Researcher: The target is a nuclear transport factor 2 family protein from Gammaproteobacteria, and the binder is a 74-residue minibinder.

Target sequence: MNDSKKLEHFLHVQVEHWNKGDKEGFLGCYRDIAENGLDIEYVGYPKADPWVTLNAMWDQEREKIRIDILAAIVSGNEAACHHRNNRTTGEPATHTIELYKFENGHLSARYFIGR

Starting binder, the first working design: MSEEEKADEVLDLIIDEGTRVVIYIKGDEVVVEIKEKKKAPKSNLGIIKAILLLVQIANPDKKITIRYINLDKQ

Every structure and every outcome discussed here is computed; none has been measured in an experiment.

Researcher: Start with Asp12 to Tyr, in the binder's first strand. What does Asp12 do there?

Modeller: Asp12 forms a salt bridge with the target's Arg115. The mutant is predicted to bind much worse, so Asp12 stays. The model finds no reliable placement for it, so Tyr12's contacts can't be read. A likely reason is charge: tyrosine is bulky and neutral, and cannot replace the acid opposite an arginine.

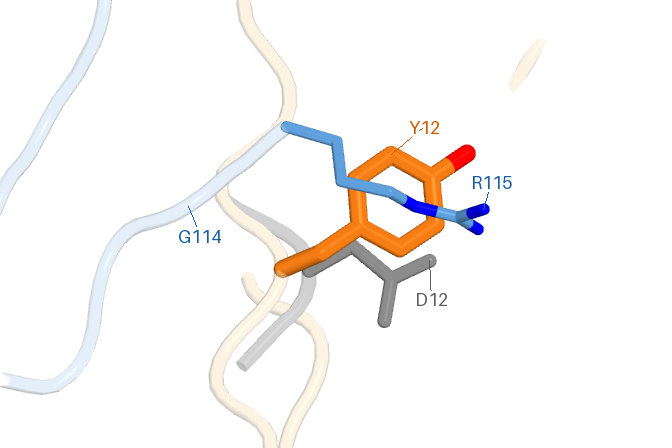
Asp12 to Tyr, with the old side chain gray, the new one orange and the target's Gly114 and Arg115 blue. In every panel, a dashed line is a polar contact in that particular model; only those that persist from model to model count as bonds in the text.

Researcher: Next, Glu9 to Gln, on the same strand. It removes the charge and hardly alters the size.

Modeller: Glu9 hydrogen-bonds to the target's His95. With glutamine, predicted affinity decreases, and the working design is unchanged. Again the pose is too uncertain to show what the new residue touches. Glutamine can still hydrogen-bond, so the lost negative charge is the likelier problem.

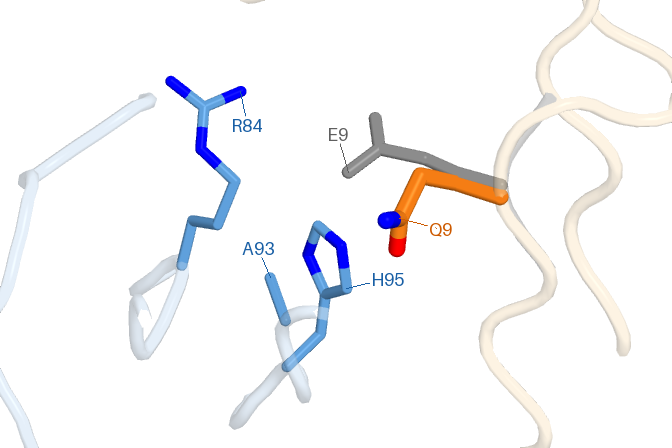
Glu9 to Gln, shown with the target's Arg84, Ala93 and His95.

Researcher: Now the first helix: Ile47 to Val, which trims one carbon from a greasy side chain.

Modeller: Ile47 packs against the target's Leu99. The replacement is predicted to be advantageous, and Val47 enters the working design. Valine keeps the Leu99 contact and also packs against Phe112. Elsewhere, the binder's Arg20 no longer sits close to the target's Arg115, a pairing of like charges. The smaller side chain may simply fit better between Leu99 and Phe112.

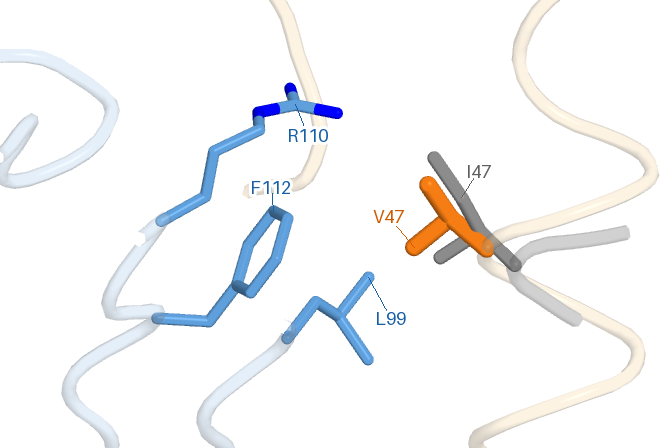
Ile47 to Val, shown with the target's Leu99, Arg110 and Phe112.

Researcher: What about Glu36 to Gln, in the third strand?

Modeller: Glu36 has no lasting contact with the target. The replacement is predicted to be tolerated, with affinity about level, and Glu36 is kept. Gln36 doesn't reach the target either, which probably explains why losing the charge matters so little.

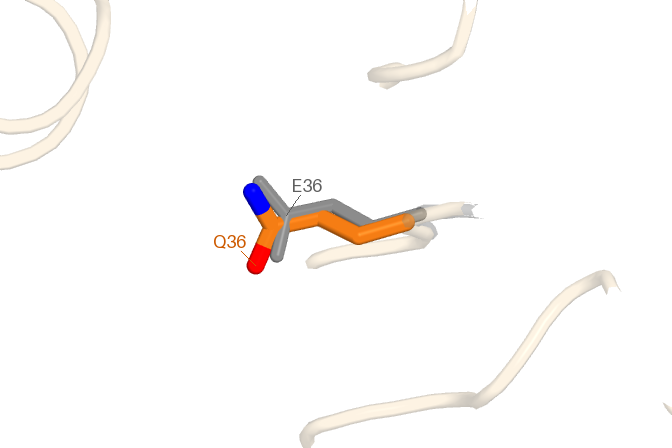
Glu36 to Gln, where no target residue is close enough to be drawn.

Researcher: Back to the helix, with Ile51 to Glu. That puts a charge where there was a hydrophobic side chain.

Modeller: Ile51 only grazes the target's Ile97. Even so, this mutant is predicted to bind far more weakly, and Ile51 stays. The model offers no dependable pose for Glu51. The probable cause is polarity: a charged group is costly to bury among hydrophobic neighbours.

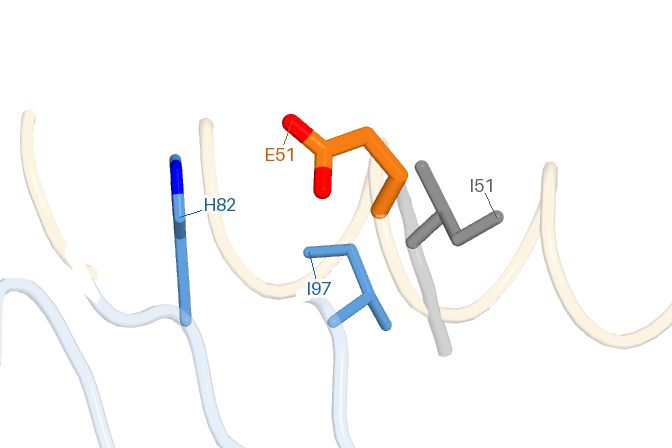
Ile51 to Glu, shown with the target's His82 and Ile97.

Researcher: Then Ala50 to Pro, one position earlier in that helix. Proline often disturbs helices.

Modeller: Ala50 lightly touches the target's Ala80 and Leu99. Here the predicted affinity barely moves, so alanine remains. Pro50 keeps both light contacts and adds a slight one to Ile73, while Arg20 again comes near Arg115. The side chain is still small and nonpolar, which may be why the surface accepts it; the contacts don't show why the helix does.

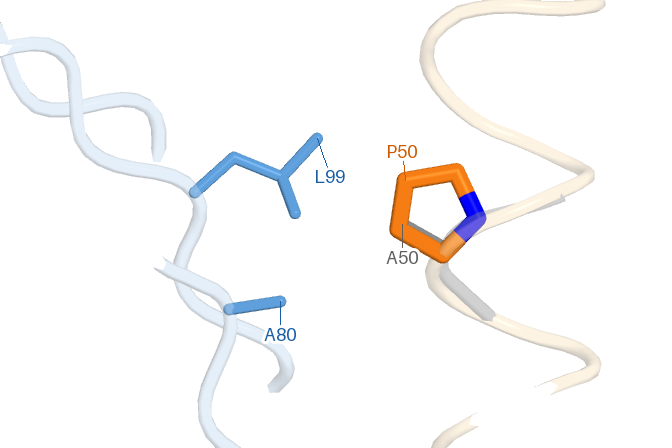
Ala50 to Pro, shown with the target's Ala80 and Leu99.

Researcher: On the first strand, take Ile14 to Leu: same atoms, different branching.

Modeller: Ile14 lightly touches the target's Val43 and Phe112. The mutant is predicted to bind better, and Leu14 joins Val47 in the working design. Leu14 keeps both light contacts and gains another to Gly44. Leucine's different shape may let it reach a little further along the target, though the change in contact is small.

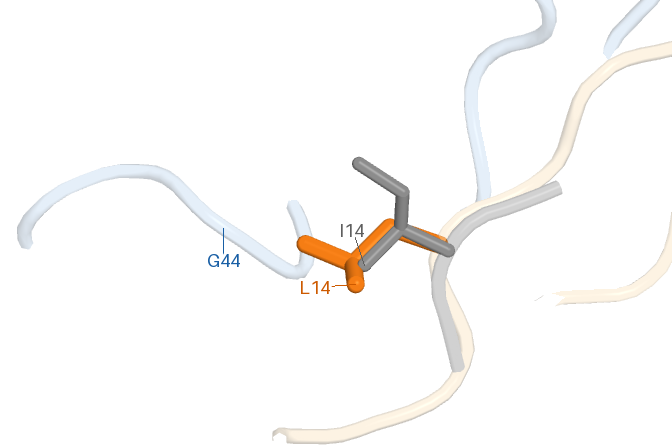
Ile14 to Leu, shown with the target's Gly44.

Researcher: And Leu11 to Val, a smaller hydrophobic residue on that strand?

Modeller: In the working design, Leu11 packs against the target's His95. With valine, the design is predicted to bind more tightly, and Val11 is carried forward too. Val11 packs against the same histidine, so the contacts don't explain the gain. A better fit for the smaller side chain is possible, but no more than a guess.

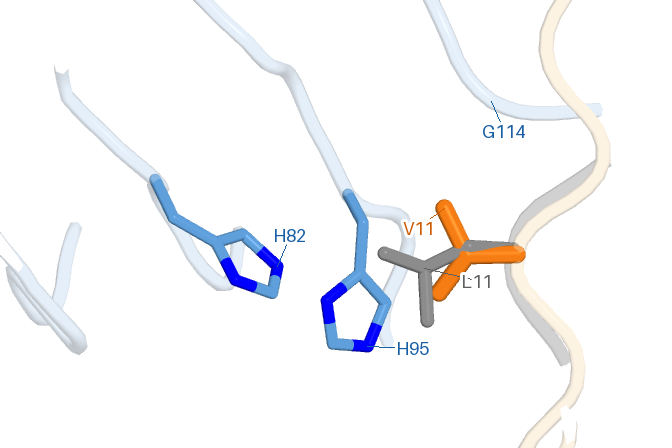
Leu11 to Val, shown with the target's His82, His95 and Gly114.

Researcher: Does the helix respond to Ile57 to Leu?

Modeller: Ile57 packs against the target's Ala71 and Ile73. The swap is predicted to be neutral, and isoleucine stays. Leu57 holds on to Ile73 but loses the packing on Ala71. Both residues are hydrophobic and equal in size, which may be enough here.

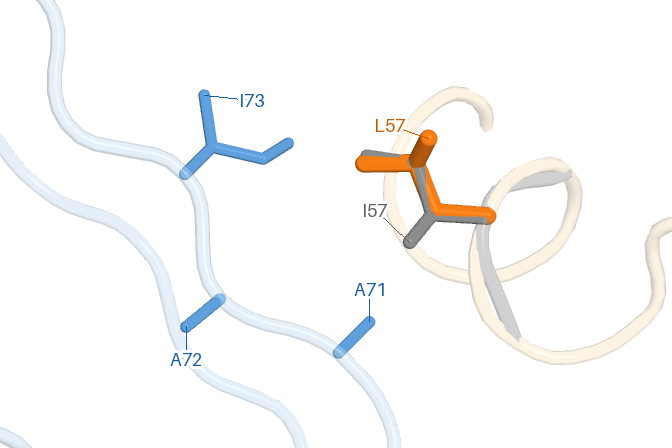
Ile57 to Leu, shown with the target's Ala71, Ala72 and Ile73.

Researcher: Try something polar at a contact position: Leu53 to Gln, also in the helix.

Modeller: Leu53 packs against the target's Ile73. Predicted affinity is about the same with glutamine, and Leu53 is retained. Gln53 still packs against Ile73, perhaps through the nonpolar part of its side chain. At the other end of the interface, Asp12 now forms its salt bridge with Arg115, and Arg20 packs against that same arginine despite the like charges.

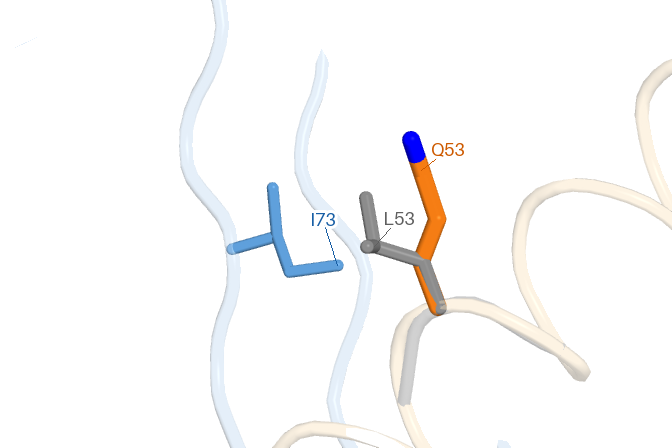
Leu53 to Gln, shown with the target's Ile73.

Researcher: Return to Glu9, this time to Lys, which reverses the charge.

Modeller: In the working design, Glu9 has a salt bridge with the target's Arg84 as well as its hydrogen bond to His95. The mutant is predicted to bind much more weakly, so glutamate stays. Lys9 keeps no stable contact with the target. Like charges offer a simple reason: lysine should be repelled by Arg84.

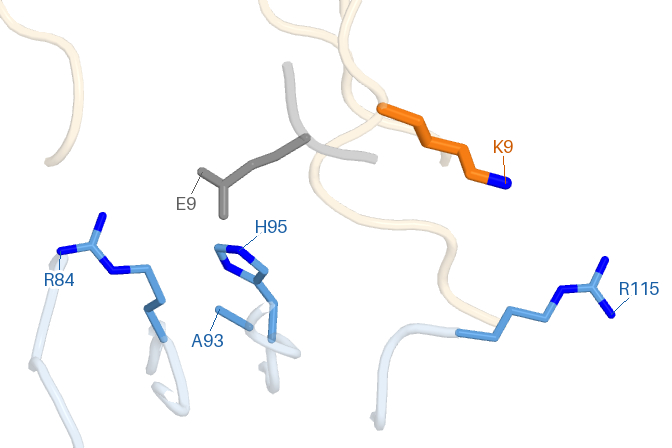
Glu9 to Lys, shown with the target's Arg84, Ala93, His95 and Arg115.

Researcher: Leu14 to Met, then, at the strand position that already changed once?

Modeller: Leu14 has light contacts with the target's Val43, Gly44 and Phe112. Methionine is predicted to bind about equally well, and leucine is kept. Met14 touches the same three residues, just as lightly. Both side chains are nonpolar and similar in size, which fits the level result.

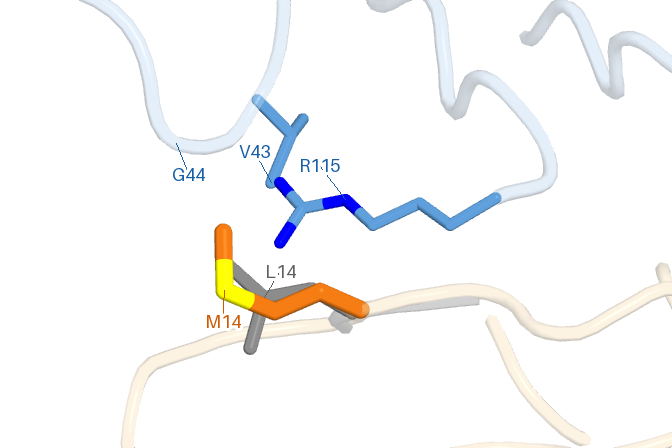
Leu14 to Met, shown with the target's Val43, Gly44 and Arg115.

Researcher: Next is Leu13 to Tyr, a much larger, aromatic side chain on the strand.

Modeller: Leu13 packs against the target's Ile97 and Phe112. The replacement is predicted to make no real difference, and Leu13 remains. Tyr13 keeps both contacts and adds Thr96, Ile113 and Gly114, but Glu9 loses its salt bridge with Arg84. The wider packing and the lost salt bridge may offset each other.

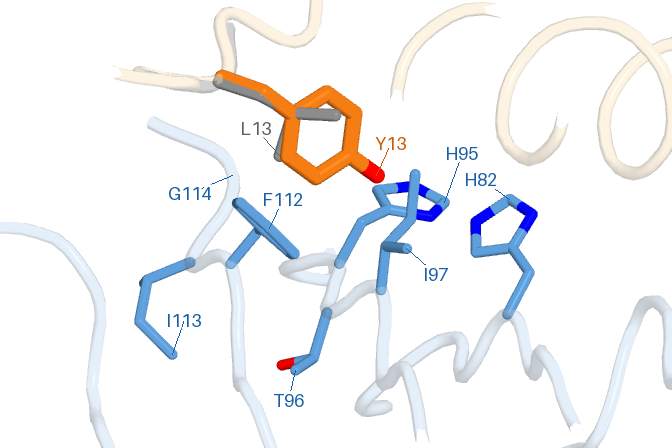
Leu13 to Tyr, shown with the target's His82, His95, Thr96, Ile97, Phe112, Ile113 and Gly114.

Researcher: Glu9 to Asp keeps the charge but shortens the side chain. Does length matter?

Modeller: Glu9 still holds the target's Arg84 and His95. Shortening it is predicted to be tolerated, with no clear shift in affinity, and Glu9 stays. Asp9 keeps the hydrogen bond to His95 and packs against it, but loses the salt bridge with Arg84. Meanwhile, Asp12 pairs with Arg115. The retained negative charge probably matters more than the length.

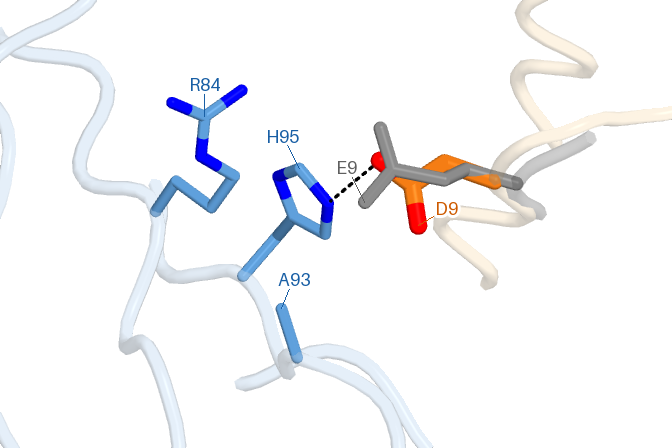
Glu9 to Asp, shown with the target's Arg84, Ala93 and His95.

Researcher: What of Glu4 to Arg, in the loop before the first strand?

Modeller: Glu4 has no steady contact with the target. Predicted affinity holds level despite the reversed charge, and Glu4 is kept. Arg4 doesn't settle on the target either; distance is the likely reason. The salt bridge from Asp12 to Arg115 appears, with Arg20 packed nearby, yet brings no predicted gain.

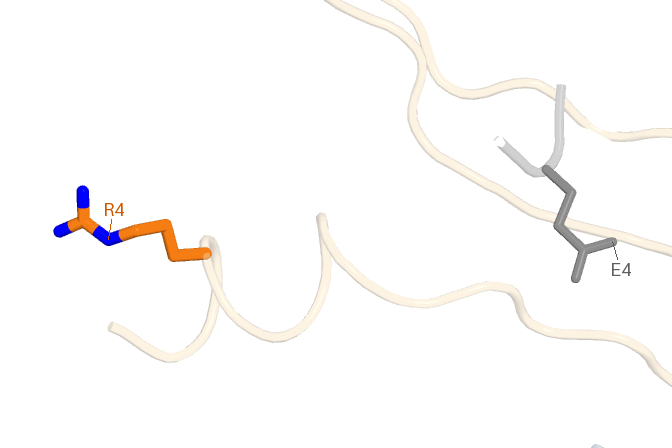
Glu4 to Arg, where no target residue is close enough to be drawn.

Researcher: And Glu4 to Gln, the neutral version?

Modeller: The starting point is the same, a Glu4 that makes no lasting contact. This mutant too is predicted to bind about as well as the working design, which stands. Gln4 remains clear of the target, and the same rearrangement appears around Arg115. Charge at position 4 seems to matter little.

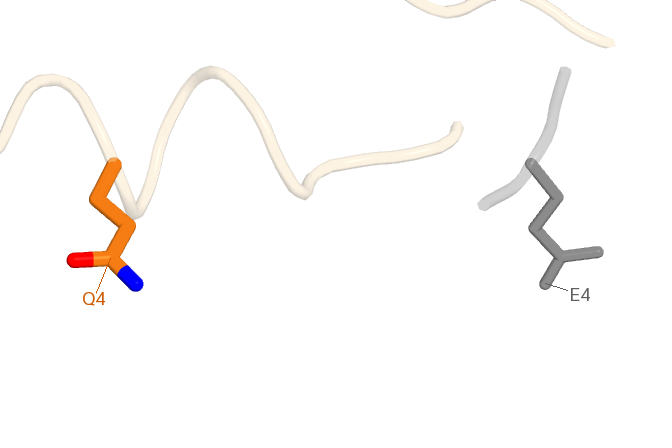
Glu4 to Gln, where no target residue is close enough to be drawn.

Researcher: So which design is best overall?

Modeller: The one carrying Val11, Leu14 and Val47. It is predicted to bind far better than the starting binder.

Final binder: MSEEEKADEVVDLLIDEGTRVVIYIKGDEVVVEIKEKKKAPKSNLGVIKAILLLVQIANPDKKITIRYINLDKQ

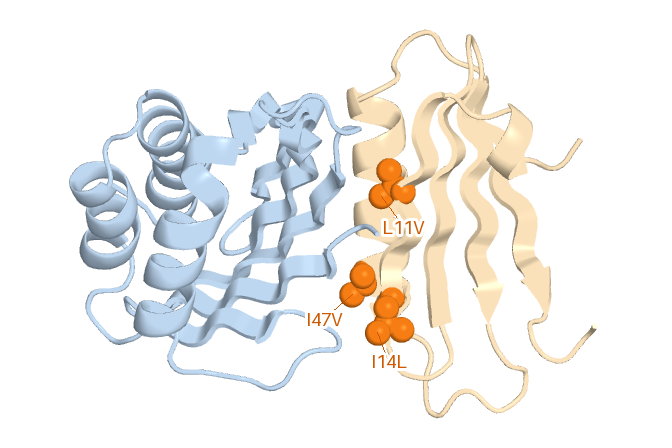
The whole final complex, with the target pale blue, the binder pale orange and the changed side chains as orange spheres.

Researcher: What does this target want from a binder?

Modeller: The predictions favor a hydrophobic face with acids at its edge. On the helix, Leu54 has the broadest packing, reaching the target's Ala71, Ile73, Ala80, Cys81, His82 and Ile97, though no replacement tests it. Valine is favored at 47, and either isoleucine or leucine serves at 57. Position 53 accepts leucine or glutamine, so a contact alone doesn't prove that a greasy side chain is needed.

Researcher: And on the strand?

Modeller: Valine is favored over leucine at 11, and leucine or methionine suits 14. Position 13 takes leucine or tyrosine. Position 9 needs a negative charge near Arg84 and His95: aspartate is tolerated, while glutamine and especially lysine are damaging. Aspartate is also the better choice at 12, beside Arg115, but only tyrosine is tested against it, so size and charge can't be separated.

Researcher: What should be avoided?

Modeller: Positive charge at 9, glutamate at 51, and tyrosine at 12. Changes at 4 and 36, away from the target, are predicted to do little either way.